A phenylalanine on a strand of the SH3b domain-containing protein from Thiodictyon offers its aromatic ring to a binder, with a tyrosine-bearing loop and a basic stretch of strand elsewhere in the site. The binder here is a nanobody, numbered sequentially along its chain. Every structure and outcome below is computed, and no affinity has been measured.

Target sequence: MKAIIMASLLVLTASAATYAGDDVCFGRVTGISDRYNPAKGSGFLALRAGPTPSATQLGELFQGDRVVVLKRRGGWLNIIADNQQQGWVSSKYISSSCK

Starting nanobody: DVQLVESGGGLVQAGGSLRLSCAASGFSVSKYLMYWGRQAPGKGREWVSGITARNGNTAYASSVKGRFTISRDNAKNTLYLQMNNLKPEDTALYYCVKLDVDSDEDSDEVIVYYYWGQGTQVTVSS

The predicted pose of the binder on its target:
């Protein structure tokens, strides 16, 4: 049988998959109050270690901050900020050209 | 091996123009998000302009928008930054960056590798 198998050729092409295509894009923090009050949790977008509200907060982003969007997981985005901090943010507060 | 070699910097008077080049090897410039950064004396690194993989969407820092243009030539595997109407505050070491993102669909882990060149100096005299 020379069904010849396309399977062996498909294995060779799997290594060319790019995860940097349309999934990696530019974004900007939007919808954040400019009245900073960390005691009340306002005036910043929390940068978190995981894609949940209970994940450890790693840092803060502010209105107008630019980000590189790396991956989406539900309502969360993995991003890099201008200072090279990486983490998860709520997608509600990111305006981006992704999708 | 990934290599990035910047060139085209120099001394230029305010209002002048320069075109920076970033010659890449070891990967295709069209397959990764790439960007130009700069570092002025006594300041931190500043993101300047970037271009996305494949579809080539561009973004600019507000300080350079309208004056600088990022582009790429896939046949030469080269990234460019056209800088017009240069100002003394544009004086910096300019470097290009390749972002390589390693992620699994079933994992929350996202690993980013940065590849930088040595940079090219731009000095704008008043």
């Amino acid at each position: 049988m020379k069904a010849i198998i396309m399977a062996s050729l498909l294995v060779l092409t799997a290594s060319a998959a790019t995860y940097a295509g349309d999934d990696v894009c530019f974004g900007r923090v939007t919808g954040i109050s400019d009245r900073y009050n960390p005691a009340k949790g306002s005036g910043f977008l929390a940068l978190r270690a995981g894609p949940t509200p209970s994940a450890t907060q790693l840092g803060e982003l502010f209105q107008g901050d630019r980000v590189v969007v790396l991956k989406r997981r539900g309502g969360w985005l993995n991003i890099i900020a201008d200072n090279q901090q990486q983490g998860w943010v709520s997608s509600k507060y990111i305006s981006s050209s992704c999708k | 091996d990934v290599q990035l070699v910047e060139s085209g910097g120099g001394l230029v008077q305010a209002g002048g123009s320069l075109r920076l080049s970033c010659a890449a090897s070891g990967f295709s410039v069209s397959k990764y998000l790439m960007y130009w950064g700069r570092q002025a004396p006594g300041k931190g690194r500043e993101w300047v302009s970037g271009i996305t993989a494949r579809n080539g969407n561009t973004a600019y820092a507000s300080s350079v928008k309208g004056r600088f243009t990022i582009s790429r030539d896939n046949a030469k595997n080269t990234l460019y930054l056209q800088m017009n109407n240069l100002k003394p505050e544009d004086t910096a070491l300019y470097y290009c960056v390749k972002l390589d993102v390693d992620s699994d669909e079933d994992s929350d882990e996202v690993i980013v590798y940065y590849y930088w060149g040595q940079g090219t100096q731009v000095t704008v005299s008043s």

In the starting model, the binder's L33, W47, T52 and A59 gather around that phenylalanine, the target's F26, while the long CDR3 loop runs along the target's L70, K71 and R73. Each candidate makes one or more swaps in the baseline, the best binder so far.

The first candidate swaps I to L at position 51, T to L at position 52 and A to H at position 59, all in CDR2, and D to N at position 106 in CDR3. The binder's T52 and A59 rest against the target's F26, which I51 only brushes, and D106 grazes the target's R73. Against the baseline, these swaps are predicted to leave a poorer binder. No reliable pose emerges. Larger side chains may crowd F26, but no single swap can be blamed.

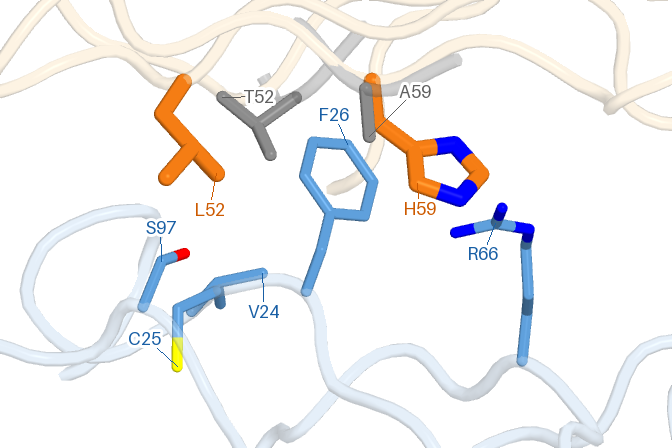
T to L at position 52 and A to H at position 59 near the target's C25, F26 and R66, with old side chains gray, new ones orange and target residues blue. In every panel, a dashed line is a polar contact in that particular model; the text goes by what most predictions agree on, which may be fewer bonds.

Next come I to P at position 51, D to Y at position 100 and D to Q at position 102. The binder's I51 skims the target's F26, and both CDR3 aspartates skim the target's Y19. In the model, the set disfavors binding. The pose shifts: P51 meets the target's F26 and V68, Y100 finds no steady partner, and Q102 grazes the target's A17. The binder's L33 and T52 lose F26 and its V112 loses L70, which probably outweighs the gains.

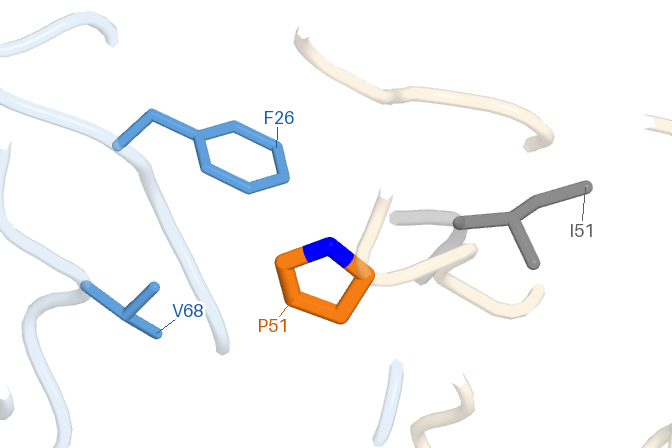
I to P at position 51 beside the target's F26 and V68, with the old binder laid onto the new pose.

The third candidate makes one swap, D to Y at position 102, where the aspartate makes only glancing contact with the target's Y19. The complex is predicted to form more readily, and this becomes the baseline. Y102 lies against the target's T18 and Y19. The binder's V101 gains a backbone hydrogen bond with the target's A20 and its R54 a salt bridge with D23, although its S103 loses a hydrogen bond to K71. A broad ring plausibly suits this uncharged stretch of loop better than a small carboxylate.

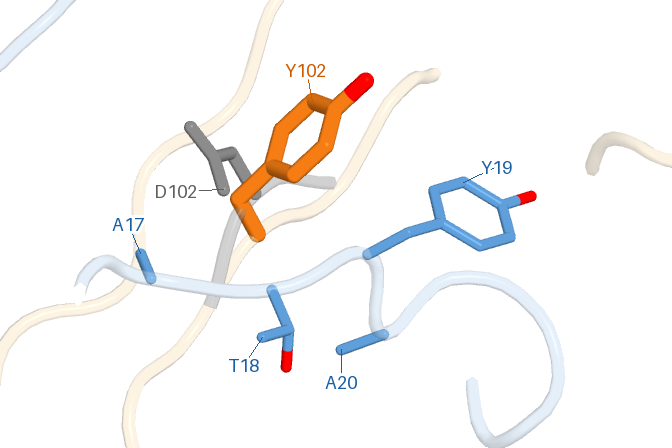
D to Y at position 102 beside the target's A17 to A20, with the old binder laid onto the new pose.

Another candidate combines G to Y at position 50, Y to T at position 102 and S to E at position 107. The binder's G50 sits at the edge of the target's F26, Y102 covers T18 and Y19, and the backbone of S107 bonds to K71 and R73. The predicted result is a far poorer binder, with no dependable pose. Losing the ring at 102 or adding bulk at 50 could each be responsible.

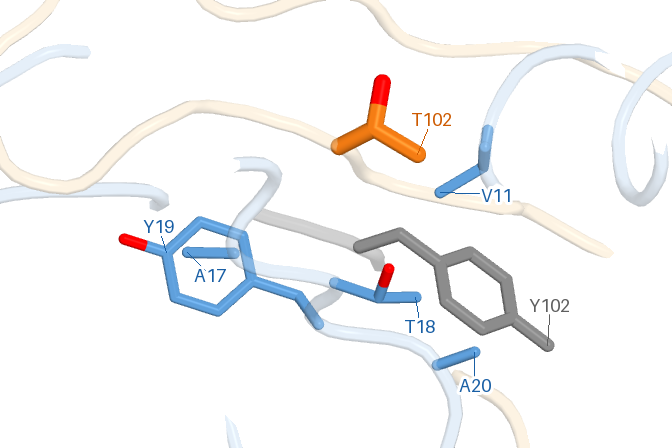
Y to T at position 102 beside the target's A17, T18, Y19 and A20.

The fifth candidate swaps L to I at position 33, G to S at position 50, I to V at position 111 and V to Y at position 112. The binder's L33 contacts the target's V24 and F26, and V112 contacts L70 and I80, while G50 and I111 only brush F26 and S8, respectively. Together the swaps strongly disfavor predicted binding. The model settles on no pose, so crowding of the nonpolar contacts is only a possible explanation.

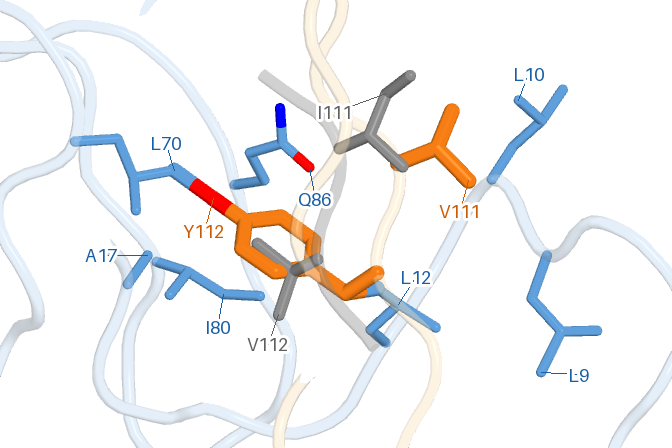
V to Y at position 112 and I to V at position 111, with target residues including L70, I80 and Q86.

Then come G to N at position 50, Y to F at position 102 and E to P at position 109. The binder's G50 borders the target's F26, Y102 lies on T18 and Y19, and E109 has no steady partner. The complex is computed to form much less readily, again without a trustworthy pose. All three candidates replacing G50 fare this way, suggesting little room there, though each carries other swaps.

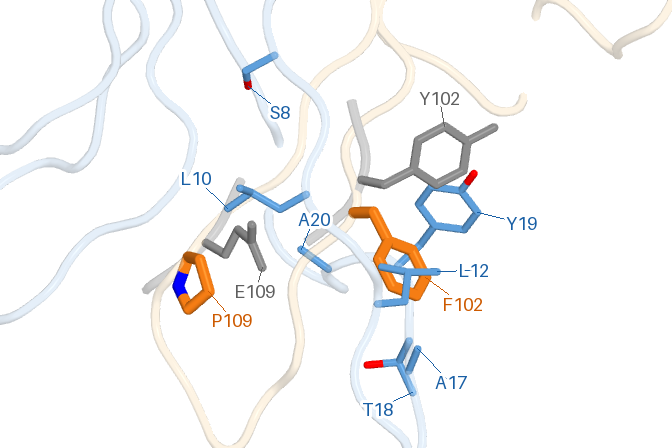
Y to F at position 102 and E to P at position 109, with target residues including A17, T18 and Y19.

The seventh candidate swaps I to V at position 51, R to L at position 54, V to L at position 101 and S to R at position 103. The binder's I51 grazes the target's F26, R54 pairs with D23, V101 nestles against A20, V24 and L70, and S103 bonds to the backbone of T18 and touches K71. This is predicted to leave a poorer binder. L54 cannot form a salt bridge, though R103 now pairs with the target's D23, and L101 adds contact with G21. The binder's E105 and S107 lose their backbone bonds to the target's R73, so gains along one part of CDR3 may come at another's expense.

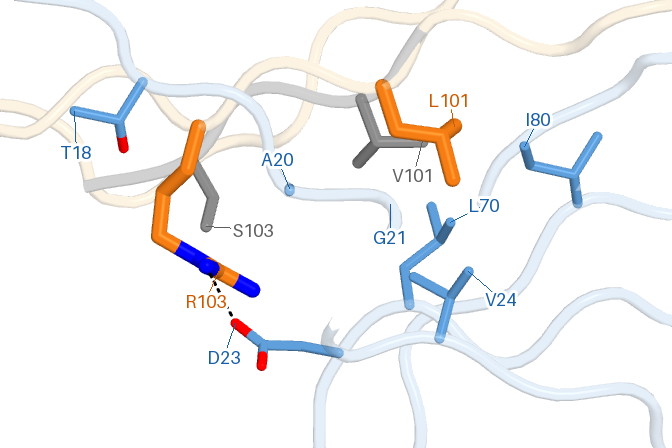
V to L at position 101 and S to R at position 103, with target residues including T18, A20, D23 and V24.

The next set is Y to S at position 32, V to P at position 101, S to E at position 107 and Y to M at position 114. The binder's Y32 leans on the target's Y19 and its Y114 on Q84, while V101 and S107 hold backbone bonds to A20 and to K71 and R73, respectively. The modelled influence on binding is about neutral, and the baseline stays. P101 and E107 keep those bonds, whereas S32 and M114 make only faint contact. New contacts elsewhere, including the binder's Y35 with the target's F26, may offset the losses.

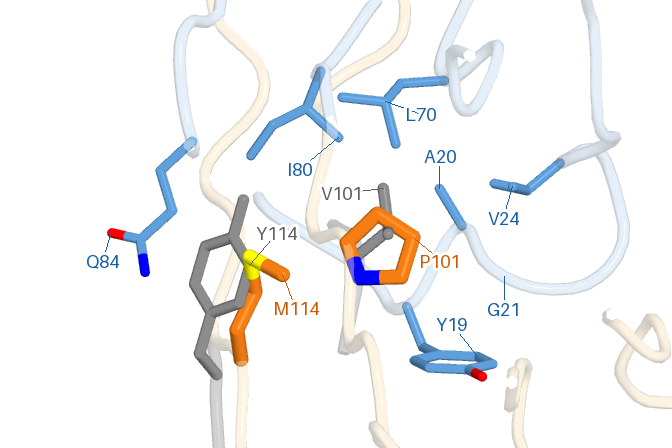
V to P at position 101 and Y to M at position 114, with target residues including A20, G21, I80 and Q84.

The ninth candidate swaps D to L at position 106, S to N at position 107 and Y to N at position 114. The binder's D106 grazes the target's R73, S107 bonds to K71 and R73, and Y114 rests on Q84. The complex is predicted to form less readily. L106 and N114 scarcely reach the target, N107 has no steady contact, and the binder's D104 and E105 lose backbone bonds to K71 and R73. Despite new polar contacts elsewhere, CDR3 seems to lose its alignment with this strand.

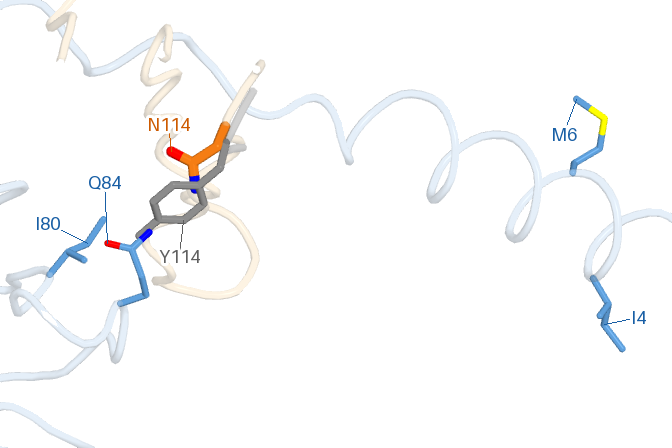
Y to N at position 114, with target residues including I80 and Q84.

Next are S to T at position 28, L to V at position 33, D to N at position 104 and D to S at position 106. The binder's S28 has no steady partner, L33 touches the target's V24 and F26, D104 bonds through its backbone to K71, and D106 skims R73. The prediction is a better binder, and all four swaps enter the baseline. T28 stays free, V33 keeps both contacts, and S106 grazes the target's A14 and S15. N104 keeps its bond and adds one to the backbone of S15, while the binder's R54 moves its salt bridge from the target's D23 to D22. An amide can donate a hydrogen bond where a carboxylate cannot, which may help, though the swap is not isolated.

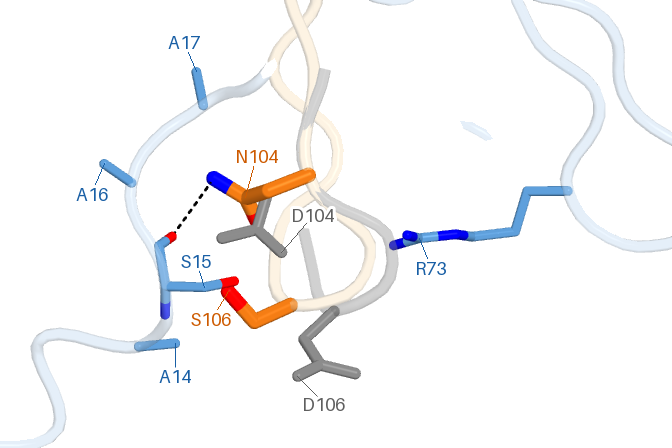
D to N at position 104 and D to S at position 106 near the target's A14 to A17 and R73.

The eleventh candidate swaps N to R at position 55, a CDR2 site with no steady target contact. Its predicted influence on binding is about neutral, and it is not kept. The arginine finds no partner either, which probably explains the result.

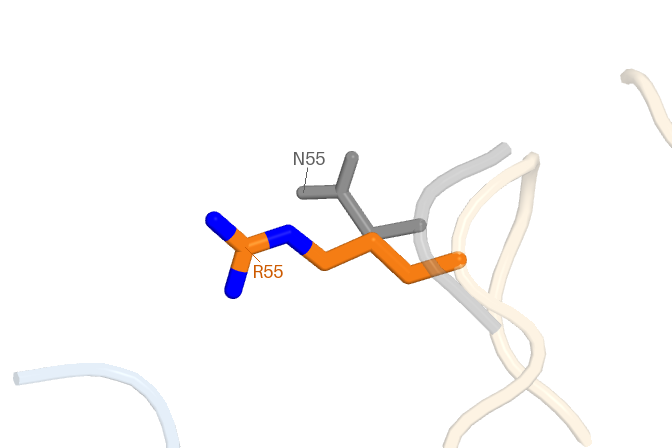
N to R at position 55, with no target residue close enough to be drawn.

Another candidate swaps V to T at position 33, R to Y at position 54 and L to N at position 99. The binder's V33 touches the target's V24 and F26, R54 pairs with D22, and L99 brushes V68 and I80. The complex is expected to form much less readily, and no credible pose is found. Polar groups beside a nonpolar surface and the removal of a salt bridge are both plausible causes.

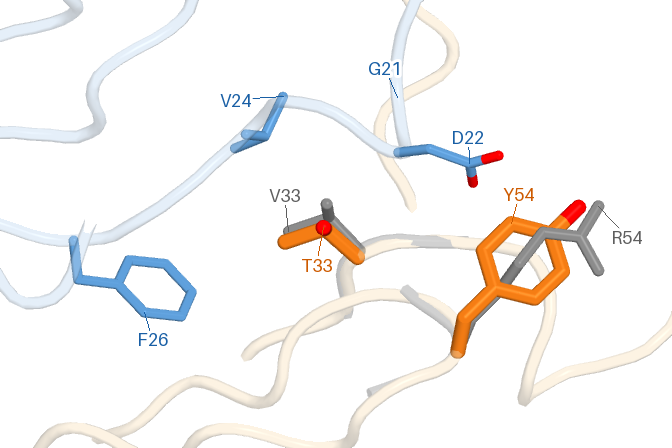
V to T at position 33 and R to Y at position 54 near the target's D22, V24 and F26, with the variant laid onto the earlier pose.

The thirteenth candidate swaps A to F at position 53, where the alanine lightly touches the target's Y19, G21 and D22. This is predicted to leave a poorer binder. The ring makes fuller contact with G21 and D22, so the contacts alone do not explain the decline. A bulky nonpolar group may sit poorly beside the charged aspartate.

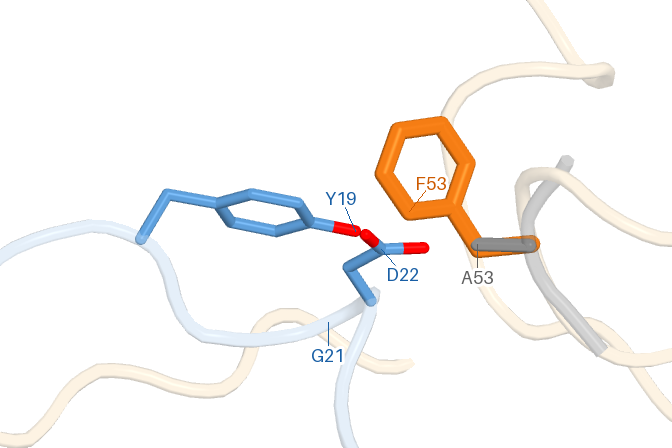
A to F at position 53 beside the target's Y19, G21 and D22.

Next is V to D at position 101. The valine bonds to the backbone of the target's A20 and fits among A20, V24 and L70. The swap strongly disfavors predicted binding, leaving no reliable pose. Burying a charge among nonpolar side chains is the likely cost, consistent with leucine and proline both retaining the A20 bond.

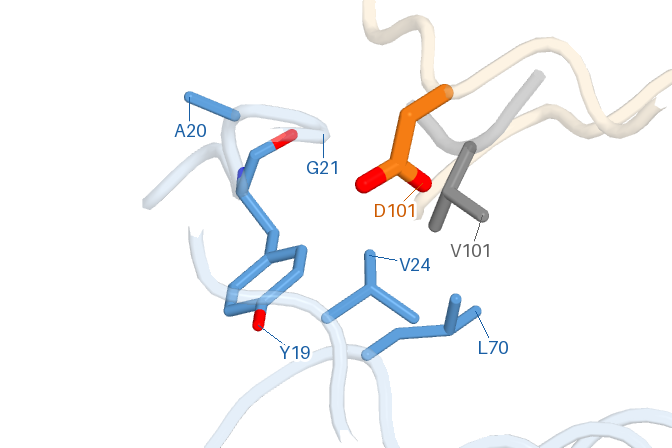
V to D at position 101 among target residues including A20, V24 and L70.

The fifteenth candidate swaps Y to M at position 35, N to R at position 55 and A to M at position 59. The binder's Y35 grazes the target's Q84, N55 is free, and A59 touches F26. The complex is predicted to form more readily, and all three swaps join the baseline. Both methionines meet the target's F26, M59 also reaches R66, and R55 brushes K99. The binder's V33 lets go of F26, and its W47 leaves F26 and R66 for Q84. Since R55 alone changed little, the flexible methionines probably help by fitting around the ring, though their shares cannot be separated.

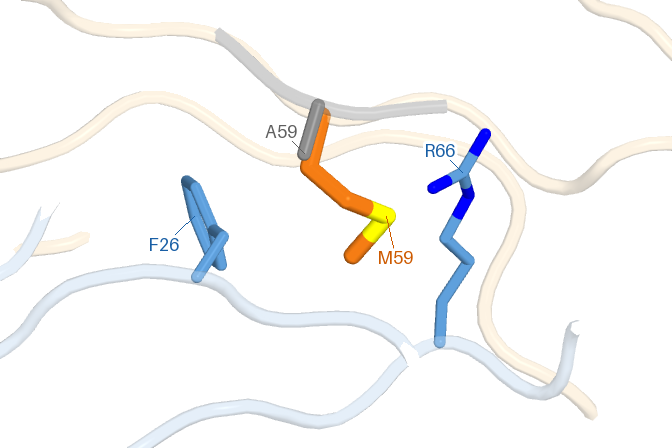
A to M at position 59 beside the target's F26 and R66, with the old binder laid onto the new pose.

Then come S to R at position 106, S to N at position 107, D to Y at position 108 and V to E at position 110. The binder's S106 is free, and S107 bonds to the target's K71 and R73. D108 pairs with R73 and touches P51 and W88, while V110 lies against L70, K71 and N78. The modelled result is a poorer binder. R106 reaches the target's A16 and E110 takes over the R73 salt bridge, but Y108 touches only R73, N107 again detaches, and N104 loses its bond to K71. The lost backbone bonds may matter more than the replacement charge pair.

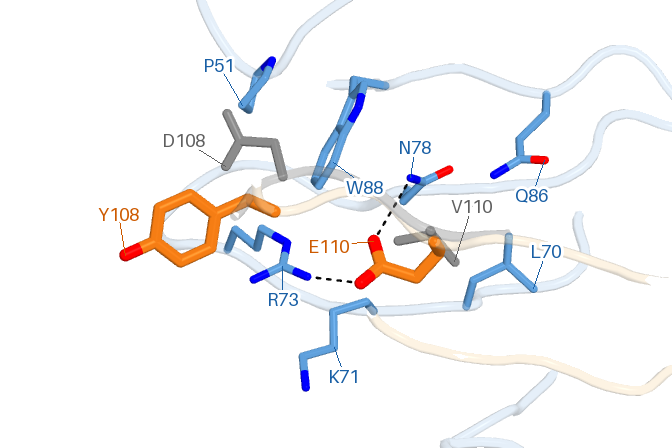
V to E at position 110 and D to Y at position 108, with target residues including P51, L70, R73 and W88.

Another candidate swaps V to L at position 101, Y to R at position 102, N to D at position 104 and Y to F at position 113. The binder's V101 contacts the target's A20, V24 and L70, Y102 covers A17 to Y19, N104 bonds to S15 and K71, and Y113 is free. The set strongly disfavors predicted binding. L101 trades V24 for G21, R102 only skims T18 and Y19, D104 loses the S15 bond, and F113 stays free. A weakened hold on the target's loop is the likely reason.

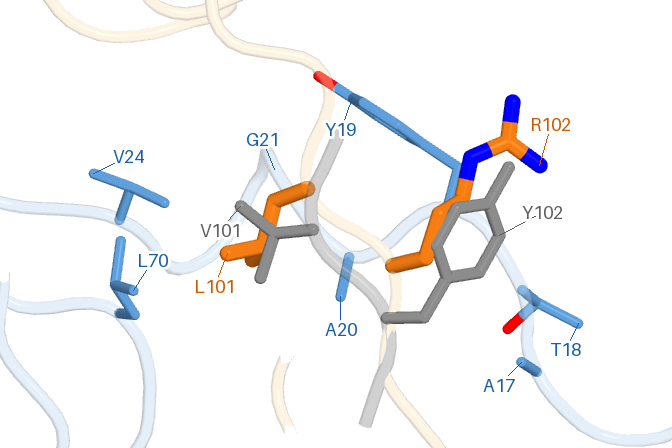
V to L at position 101 and Y to R at position 102, with target residues including T18, Y19, A20 and V24.

The best design is therefore the fifteenth candidate, predicted to bind far better than the start through a confidently modelled interface. It carries T28, V33, M35, R55, M59, Y102, N104 and S106.

Final nanobody: DVQLVESGGGLVQAGGSLRLSCAASGFTVSKYVMMWGRQAPGKGREWVSGITARRGNTMYASSVKGRFTISRDNAKNTLYLQMNNLKPEDTALYYCVKLDVYSNESSDEVIVYYYWGQGTQVTVSS

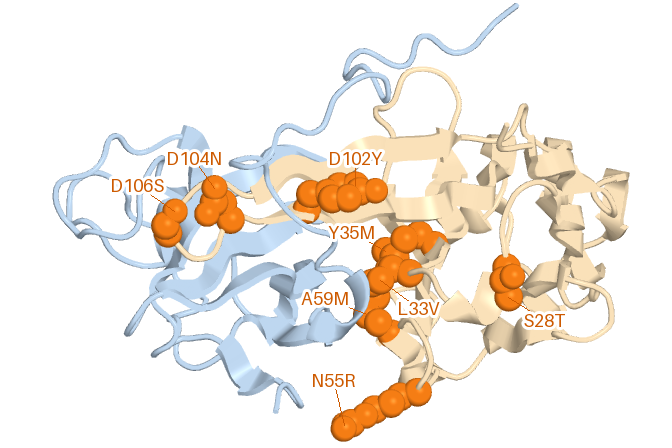
The whole final complex, with the target pale blue, the binder pale orange and side chains that differ from the start as orange spheres.

Against this target, the predictions favor a binder that holds three patches. Along the target's S15 to A20, they favor tyrosine at binder position 102, the only gain isolated by a single swap, with a compact nonpolar residue at 101 and, less certainly, asparagine at 104. Around the target's V24 and F26, they favor valine at 33 and methionines at 35 and 59, with G50 and T52 retained and R54 facing the acidic D22. Along the target's L70 to R73, they favor backbone bonds from binder positions 104 and 107, an aspartate at 108 for R73, and valines at 110 and 112 against L70.

The clearest predicted penalties to avoid are a negative charge at 101 and a bulky ring at 53. Replacing G50 or Y102, or placing asparagine at 107, also accompanies poorer predictions, though only in combination with other swaps. New contacts tend not to pay when they come with the loss of CDR3's backbone bonds to the target.